Scientist: The target is a putative phosphotransferase from Mycoplasmatota: MDKLKNSDFEYVFFDLDGTLLNSKKEILPSSKEAIATLKKLNKKMSIITGRPPYLAKEEFLSLNLHYPVICCNGALIYDFYKNKIVYKNPIDPQSTKQVFDILIKNNVTFLIYTTTKGILGFYNKETLPEWFSWISSTNAKRKPENQFPFEYHTYFEWKALNFEITKEEIVKFLVIKSDSRLEDAQQAATELTNVSNIYMINSQAKVFDIMPVGISKGDSLKKLAQLYEINLDKTLVFGDEDNDISMFKVAKYSVAMGQSKDAVKQHASYITTSNDEDGIYQFLNKIK

The starting minibinder is: GREEILKALDELLEKFKDKISPEDAEKIKALVEKAIRRYRETGLSYEEVLLQAIEDMVDAGVKLAFGPDDSSMIDFFEILRKVFGMMANS

This is the structural model for those sequences.
Amino acid sequence: MDKLKNSDFEYVFFDLDGTLLNSKKEILPSSKEAIATLKKLNKKMSIITGRPPYLAKEEFLSLNLHYPVICCNGALIYDFYKNKIVYKNPIDPQSTKQVFDILIKNNVTFLIYTTTKGILGFYNKETLPEWFSWISSTNAKRKPENQFPFEYHTYFEWKALNFEITKEEIVKFLVIKSDSRLEDAQQAATELTNVSNIYMINSQAKVFDIMPVGISKGDSLKKLAQLYEINLDKTLVFGDEDNDISMFKVAKYSVAMGQSKDAVKQHASYITTSNDEDGIYQFLNKIK
Amino acid sequence: GREEILKALDELLEKFKDKISPEDAEKIKALVEKAIRRYRETGLSYEEVLLQAIEDMVDAGVKLAFGPDDSSMIDFFEILRKVFGMMANS
Repeated sequence: MDKLKNSDFEYVFFDLDGTLLNSKKEILPSSKEAIATLKKLNKKMSIITGRPPYLAKEEFLSLNLHYPVICCNGALIYDFYKNKIVYKNPIDPQSTKQVFDILIKNNVTFLIYTTTKGILGFYNKETLPEWFSWISSTNAKRKPENQFPFEYHTYFEWKALNFEITKEEIVKFLVIKSDSRLEDAQQAATELTNVSNIYMINSQAKVFDIMPVGISKGDSLKKLAQLYEINLDKTLVFGDEDNDISMFKVAKYSVAMGQSKDAVKQHASYITTSNDEDGIYQFLNKIK
Repeated sequence: GREEILKALDELLEKFKDKISPEDAEKIKALVEKAIRRYRETGLSYEEVLLQAIEDMVDAGVKLAFGPDDSSMIDFFEILRKVFGMMANS
């Protein structure tokens, strides 16, 4: 691969978790320094993340970047400066109902990520899932502007509230495989193969996402580029996971973080050190 | 017994030492000891005692370096539940 020069690119996009965020979920001082240098060189930047906007807001605003953020693995493009959705591709209502009914039938614990109501949590057991309690309690200690909406109930309680899934605009489901319901999650996954307008992706070992068909970071990067006249032949992207491969294929230049699996590295133009070893800075510091 | 529970807790804290400061690990140990007494002195289930301990961890300012949907967080709490479940078996 040819050595990357400053003149080769004008746009830079970063994944968040595993890329801009280190293993402690912090943006390294070296990464902030690299971004400041890119601003001095008149590069335009944003974030491309699996997170919903309300979970990426603090990180994005701390960096004072340029374009709207691609959120939810491409299901949503959000402009934090104008406080509006620029583009969305939610799961269609019929597929949403099919997925919801399968998850309820199989008694799985799951989250629904909506565009307007935040995160909705569903569980069907006597005690609250411990990590729901952890998320809820730690969220309550955040500054109000950094808090995100998180409402959760048992299946029975949701029914008593007259919850109707068809009235919700859903960007993804997240199913918890390891909350003592592994067999239920496996059965649900089998039944989900019969729903035509969704796909499943294992974003983490203990969970899987349910996404609308045709959604990827790469597809949404193409959409953002169309809307903001971004030249993809002058675009550099950084990522570390399977869901970043699609944007590696769309941008002219791509960098895999050092902790990435070999399968992810094979699709990148370049490889740098890990997200704990100043990987962003280490790569960018080499560019003339 | 109590000694087996505390040994399992030490193993959990060692497994996640890159996510938990030594200071916060000591806070967790103290809160689990408090939880063991609560279990013995009340009619609460170990699950209820665990949820109270989680609230106590948050109130004590314990930091766990997990993202909001990080599978490491789920794994940590699953193991912690198994540690607390030992209360019912002793």

Colleague: All structures and binding effects here are predicted from modelled interfaces, not measured.

Scientist: Should I prioritize S to N at position 71 with R to H at position 81 when choosing binders to make?

Colleague: No, predicted binding falls. Binder N71 reaches target S203 and V207 but gives up serine's contacts with Q204 and K206. Binder H81 hydrogen-bonds to target E130 where arginine makes a salt bridge. Either trade could be costly.

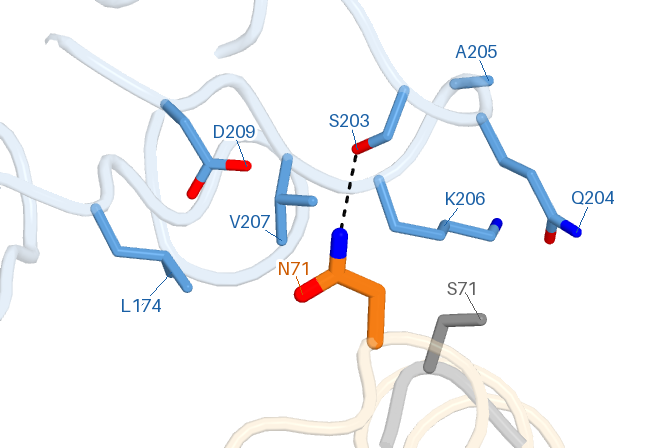
S to N at position 71, old side chain gray and new orange, with target residues including S203, Q204 and K206 in blue. Throughout, dashed lines are the polar contacts of just the one model drawn; some don't hold up in repeat predictions, and the text doesn't count them.

Scientist: How does E to F at position 47 with V to Q at position 58 change affinity?

Colleague: It probably lowers it sharply. In the template, binder E47 rests against target T127, and V58 against target W134, S137, T138 and K141. The variant cannot be placed reliably, so there are no new contacts to explain the predicted drop.

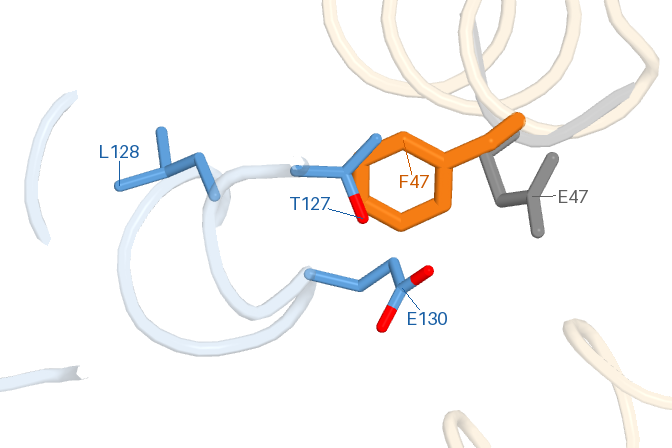
E to F at position 47, overlaid on the template's pose near target T127, L128 and E130.

Scientist: Does K to G at position 19 with M to F at position 73 gain or lose affinity against the template?

Colleague: It loses predicted affinity. Binder positions 18 and 19 lose their hydrogen bonds to target K24 and S23. Binder F73 keeps target W131 and W134 but misses I135, perhaps because a rigid ring adapts less readily than methionine.

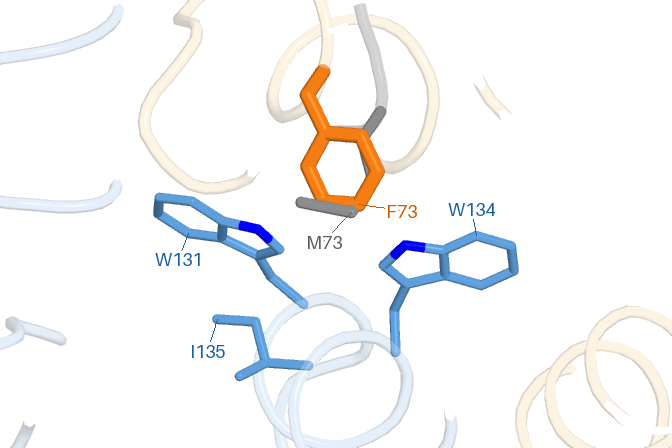
M to F at position 73, beside target W131, W134 and I135.

Scientist: Does F to L at position 77 with E to Q at position 78 improve recognition of the target?

Colleague: No, predicted recognition worsens greatly, with no dependable binding arrangement. The template's F77 lies against target E130, W131 and W134, while its E78 hydrogen-bonds to target S178 and D179. Losing either the aromatic surface or the charge might matter.

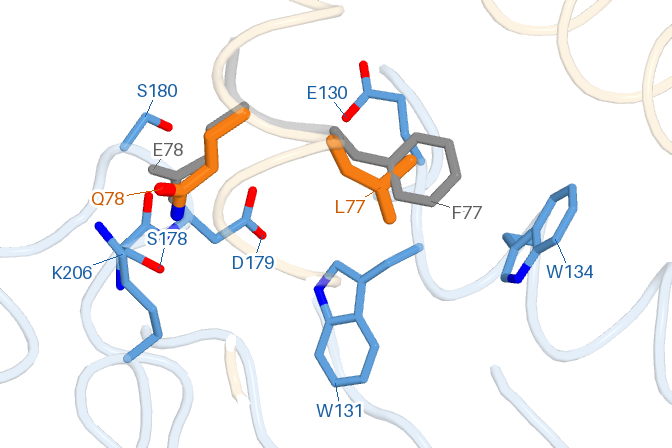
F to L at position 77 and E to Q at position 78, on the template's pose near target W131, W134 and S178.

Scientist: Should I prioritize I to L at position 74 with E to Y at position 78?

Colleague: No, expected binding falls steeply, and the binder's placement is uncertain. Binder I74 fits among target W131, I176 and K206. Leucine's different branching may fit poorly there, or bulky tyrosine may disrupt the hydrogen bonds of binder E78.

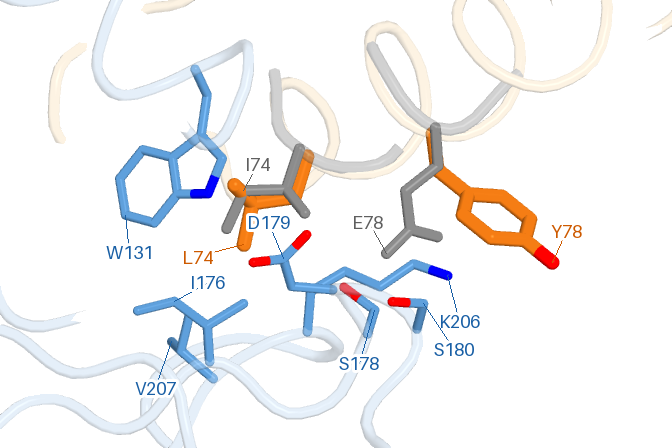
I to L at position 74 and E to Y at position 78, on the template's pose near target I176, S178 and K206.

Scientist: How does F to G at position 66 with F to L at position 77 affect affinity?

Colleague: Predicted affinity drops greatly, and no trustworthy complex emerges. Binder F66 only grazes target K25, though glycine could loosen the binder's loop. Both trials with binder L77 fare badly, which casts suspicion on it without isolating it.

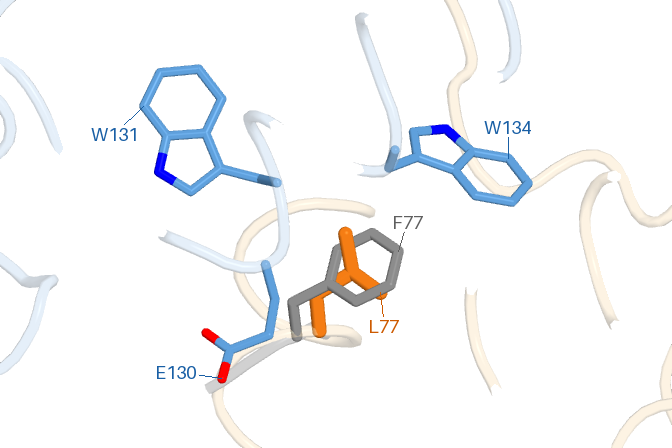
F to L at position 77, on the template's pose beside target E130, W131 and W134.

Scientist: Explain whether E to D at position 55 with P to I at position 68 gains or loses affinity.

Colleague: It gains a great deal of predicted affinity and becomes the template. In the binder's loop, P68 touches only target L55, whereas I68 also reaches I119, I135 and F148, plausibly filling a hydrophobic pocket. Binder D55 hydrogen-bonds to target S137, which the longer glutamate hardly contacts. Either change, or both, may drive the gain.

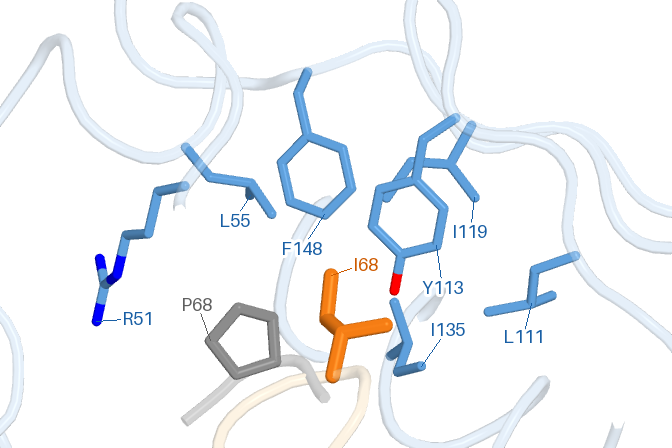
P to I at position 68, among target residues including L55, I119, I135 and F148.

Scientist: Does D to Q at position 18 with A to Y at position 65 improve recognition?

Colleague: No, modelled recognition worsens. Binder Q18 loses the backbone hydrogen bond to target K24, and Y65, despite its size, touches only target K24 where alanine also meets K25. Binder D69 and S71 lose contacts with target Q204, suggesting that the loop shifts.

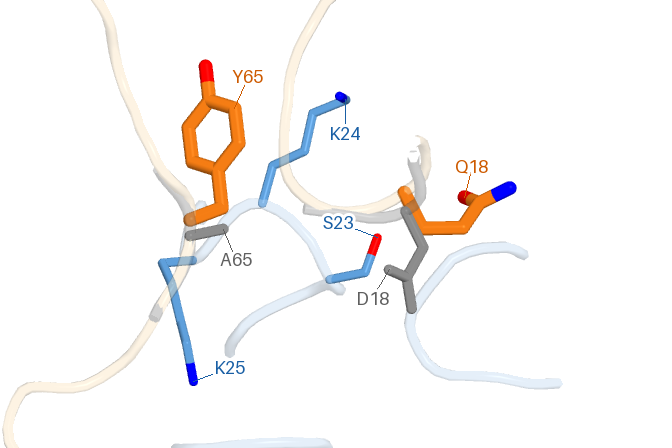
A to Y at position 65 and D to Q at position 18, near target S23, K24 and K25.

Scientist: Is L to F at position 64 with F to W at position 77 worth prioritizing?

Colleague: No, predicted binding falls sharply, leaving no convincing placement. Binder L64 and F77 both lean on target W134, and F77 also on target W131. Larger rings may crowd these tryptophans.

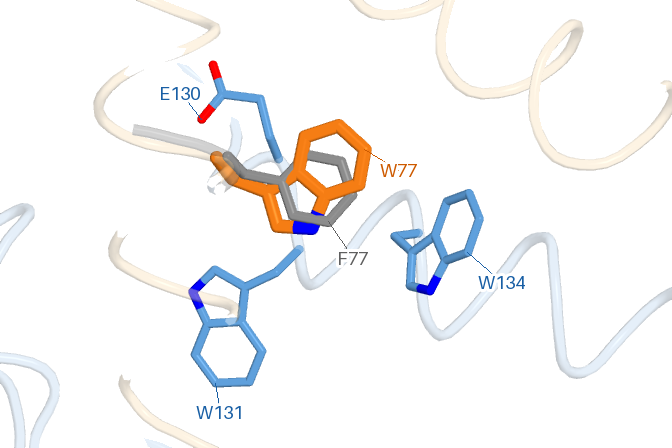
F to W at position 77, beside target E130, W131 and W134.

Scientist: What does V to A at position 58 with D to E at position 75 do to affinity?

Colleague: It is predicted to raise it, and both changes join the template. Binder A58 keeps target S137 and T138 but releases W134 and K141. Meanwhile, binder V62 gains target W134 and binder I54 gains target S133, so the smaller residue may let its helix settle differently. Binder E75 still touches target K206 but lacks aspartate's salt bridge. The two effects cannot be separated.

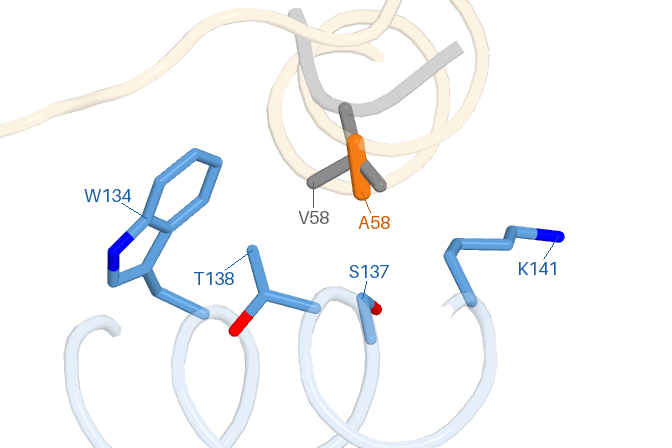
V to A at position 58, facing target W134, S137, T138 and K141.

Scientist: Does K to R at position 19 with D to K at position 69 gain or lose affinity?

Colleague: It loses heavily in the prediction, with no reliable fit. The template's K19 hydrogen-bonds to target S23, while its D69 pairs with target K172 and contacts L174 and Q204. Reversing that charge could bring repulsion, although the arginine may contribute too.

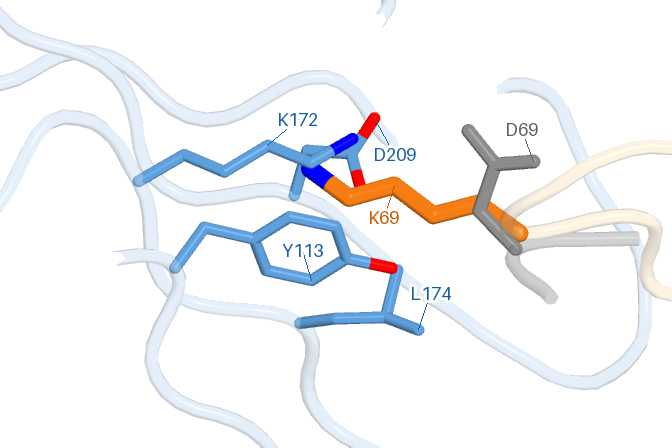
D to K at position 69, on the template's pose near target K172 and L174.

Scientist: Does I to S at position 20 with D to S at position 59 confer better recognition?

Colleague: No, predicted recognition is about the same, so the template stays. Binder position 20 only brushes target K24 either way. Binder S59 gives up the salt bridge to target K141, which suggests that pair is dispensable, though new packing by binder I68 and R81 may compensate.

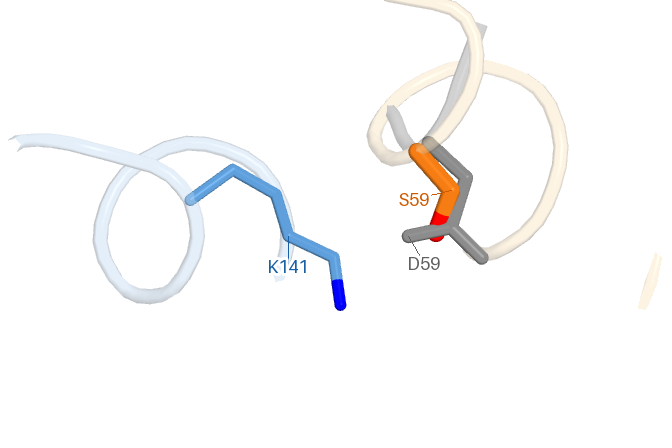
D to S at position 59, beside target K141.

Scientist: Should I prioritize D to S at position 59 with E to V at position 75?

Colleague: No, expected binding falls greatly, and the complex is uncertain. Since binder S59 is tolerated in the previous trial, valine is the likelier cause. It replaces an acidic side chain lying against target K206 with a short, branched one less suited to helices.

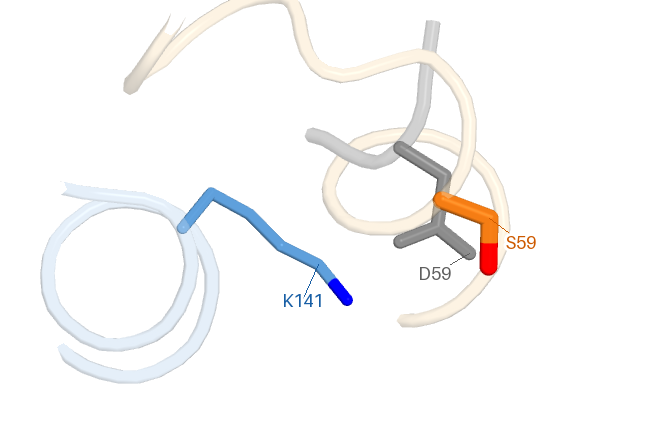
D to S at position 59, on the template's pose near target K141.

Scientist: How does L to F at position 64 with E to D at position 78 change affinity?

Colleague: Computed affinity is far lower. Binder positions 64 and 57 both lose target W134. In this template, binder E78 forms a salt bridge with target K206, whereas D78 holds no consistent contact. Aspartate may be too short, or phenylalanine may displace the binder.

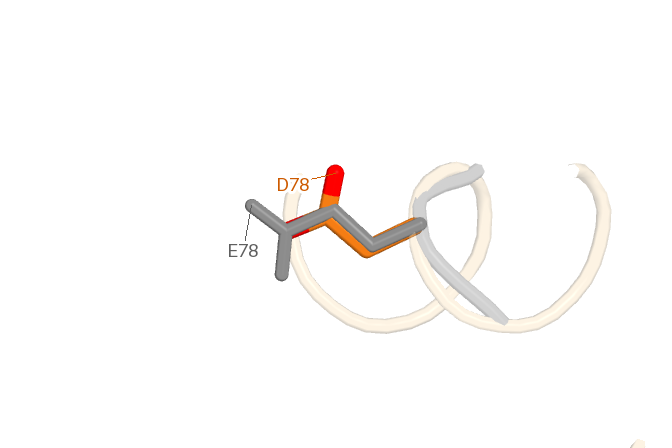
E to D at position 78, with the template laid onto the new pose and no target residue close enough to draw.

Scientist: Does L to I at position 51 with D to L at position 55 gain or lose affinity?

Colleague: It loses much predicted affinity and has no credible placement. Binder L51 merely skims target E130 and S133, while binder D55 hydrogen-bonds to target S137. Leucine's side chain cannot make that bond, and isoleucine may also unsettle the helix.

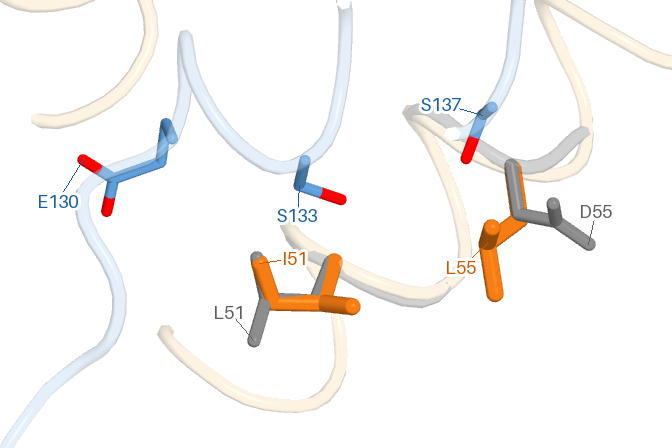
L to I at position 51 and D to L at position 55, on the template's pose near target E130, S133 and S137.

Scientist: Which design is best overall?

Colleague: The one carrying E to D at position 55, V to A at position 58, P to I at position 68 and D to E at position 75. Its interface is confidently modelled, and its predicted binding is far better than the starting design's: GREEILKALDELLEKFKDKISPEDAEKIKALVEKAIRRYRETGLSYEEVLLQAIDDMADAGVKLAFGIDDSSMIEFFEILRKVFGMMANS

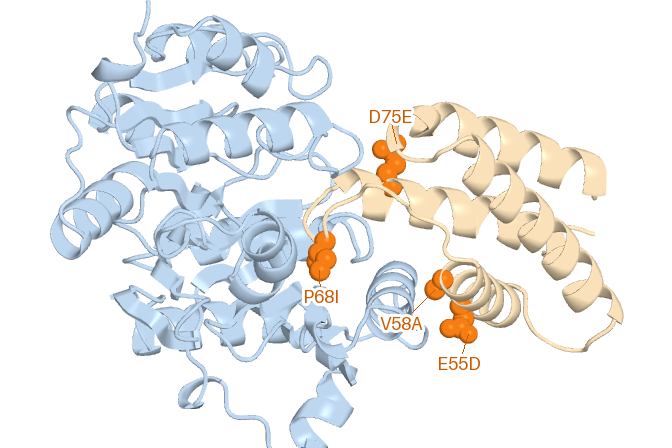
The final complex, target pale blue and binder pale orange, with changed side chains as orange spheres.

Scientist: What does this target want from a binder?

Colleague: The predictions favor hydrophobic cover for target W131 and W134, supplied by binder I54, M57, V62, L64, M73, I74 and F77. They also favor a branched hydrophobic residue at binder position 68, reaching target L55, I135 and F148, and a small one at 58.

Around that core, they favor binder D55 toward target S137, binder D69 toward target K172, a small polar binder S71 beside target Q204, and acidic residues at binder positions 75 and 78 by target K206. They argue against resizing binder L64 or F77, reversing the charge at 69, making 55 or 75 hydrophobic, or replacing E78. Because the changes come in pairs, each single-position preference remains an inference.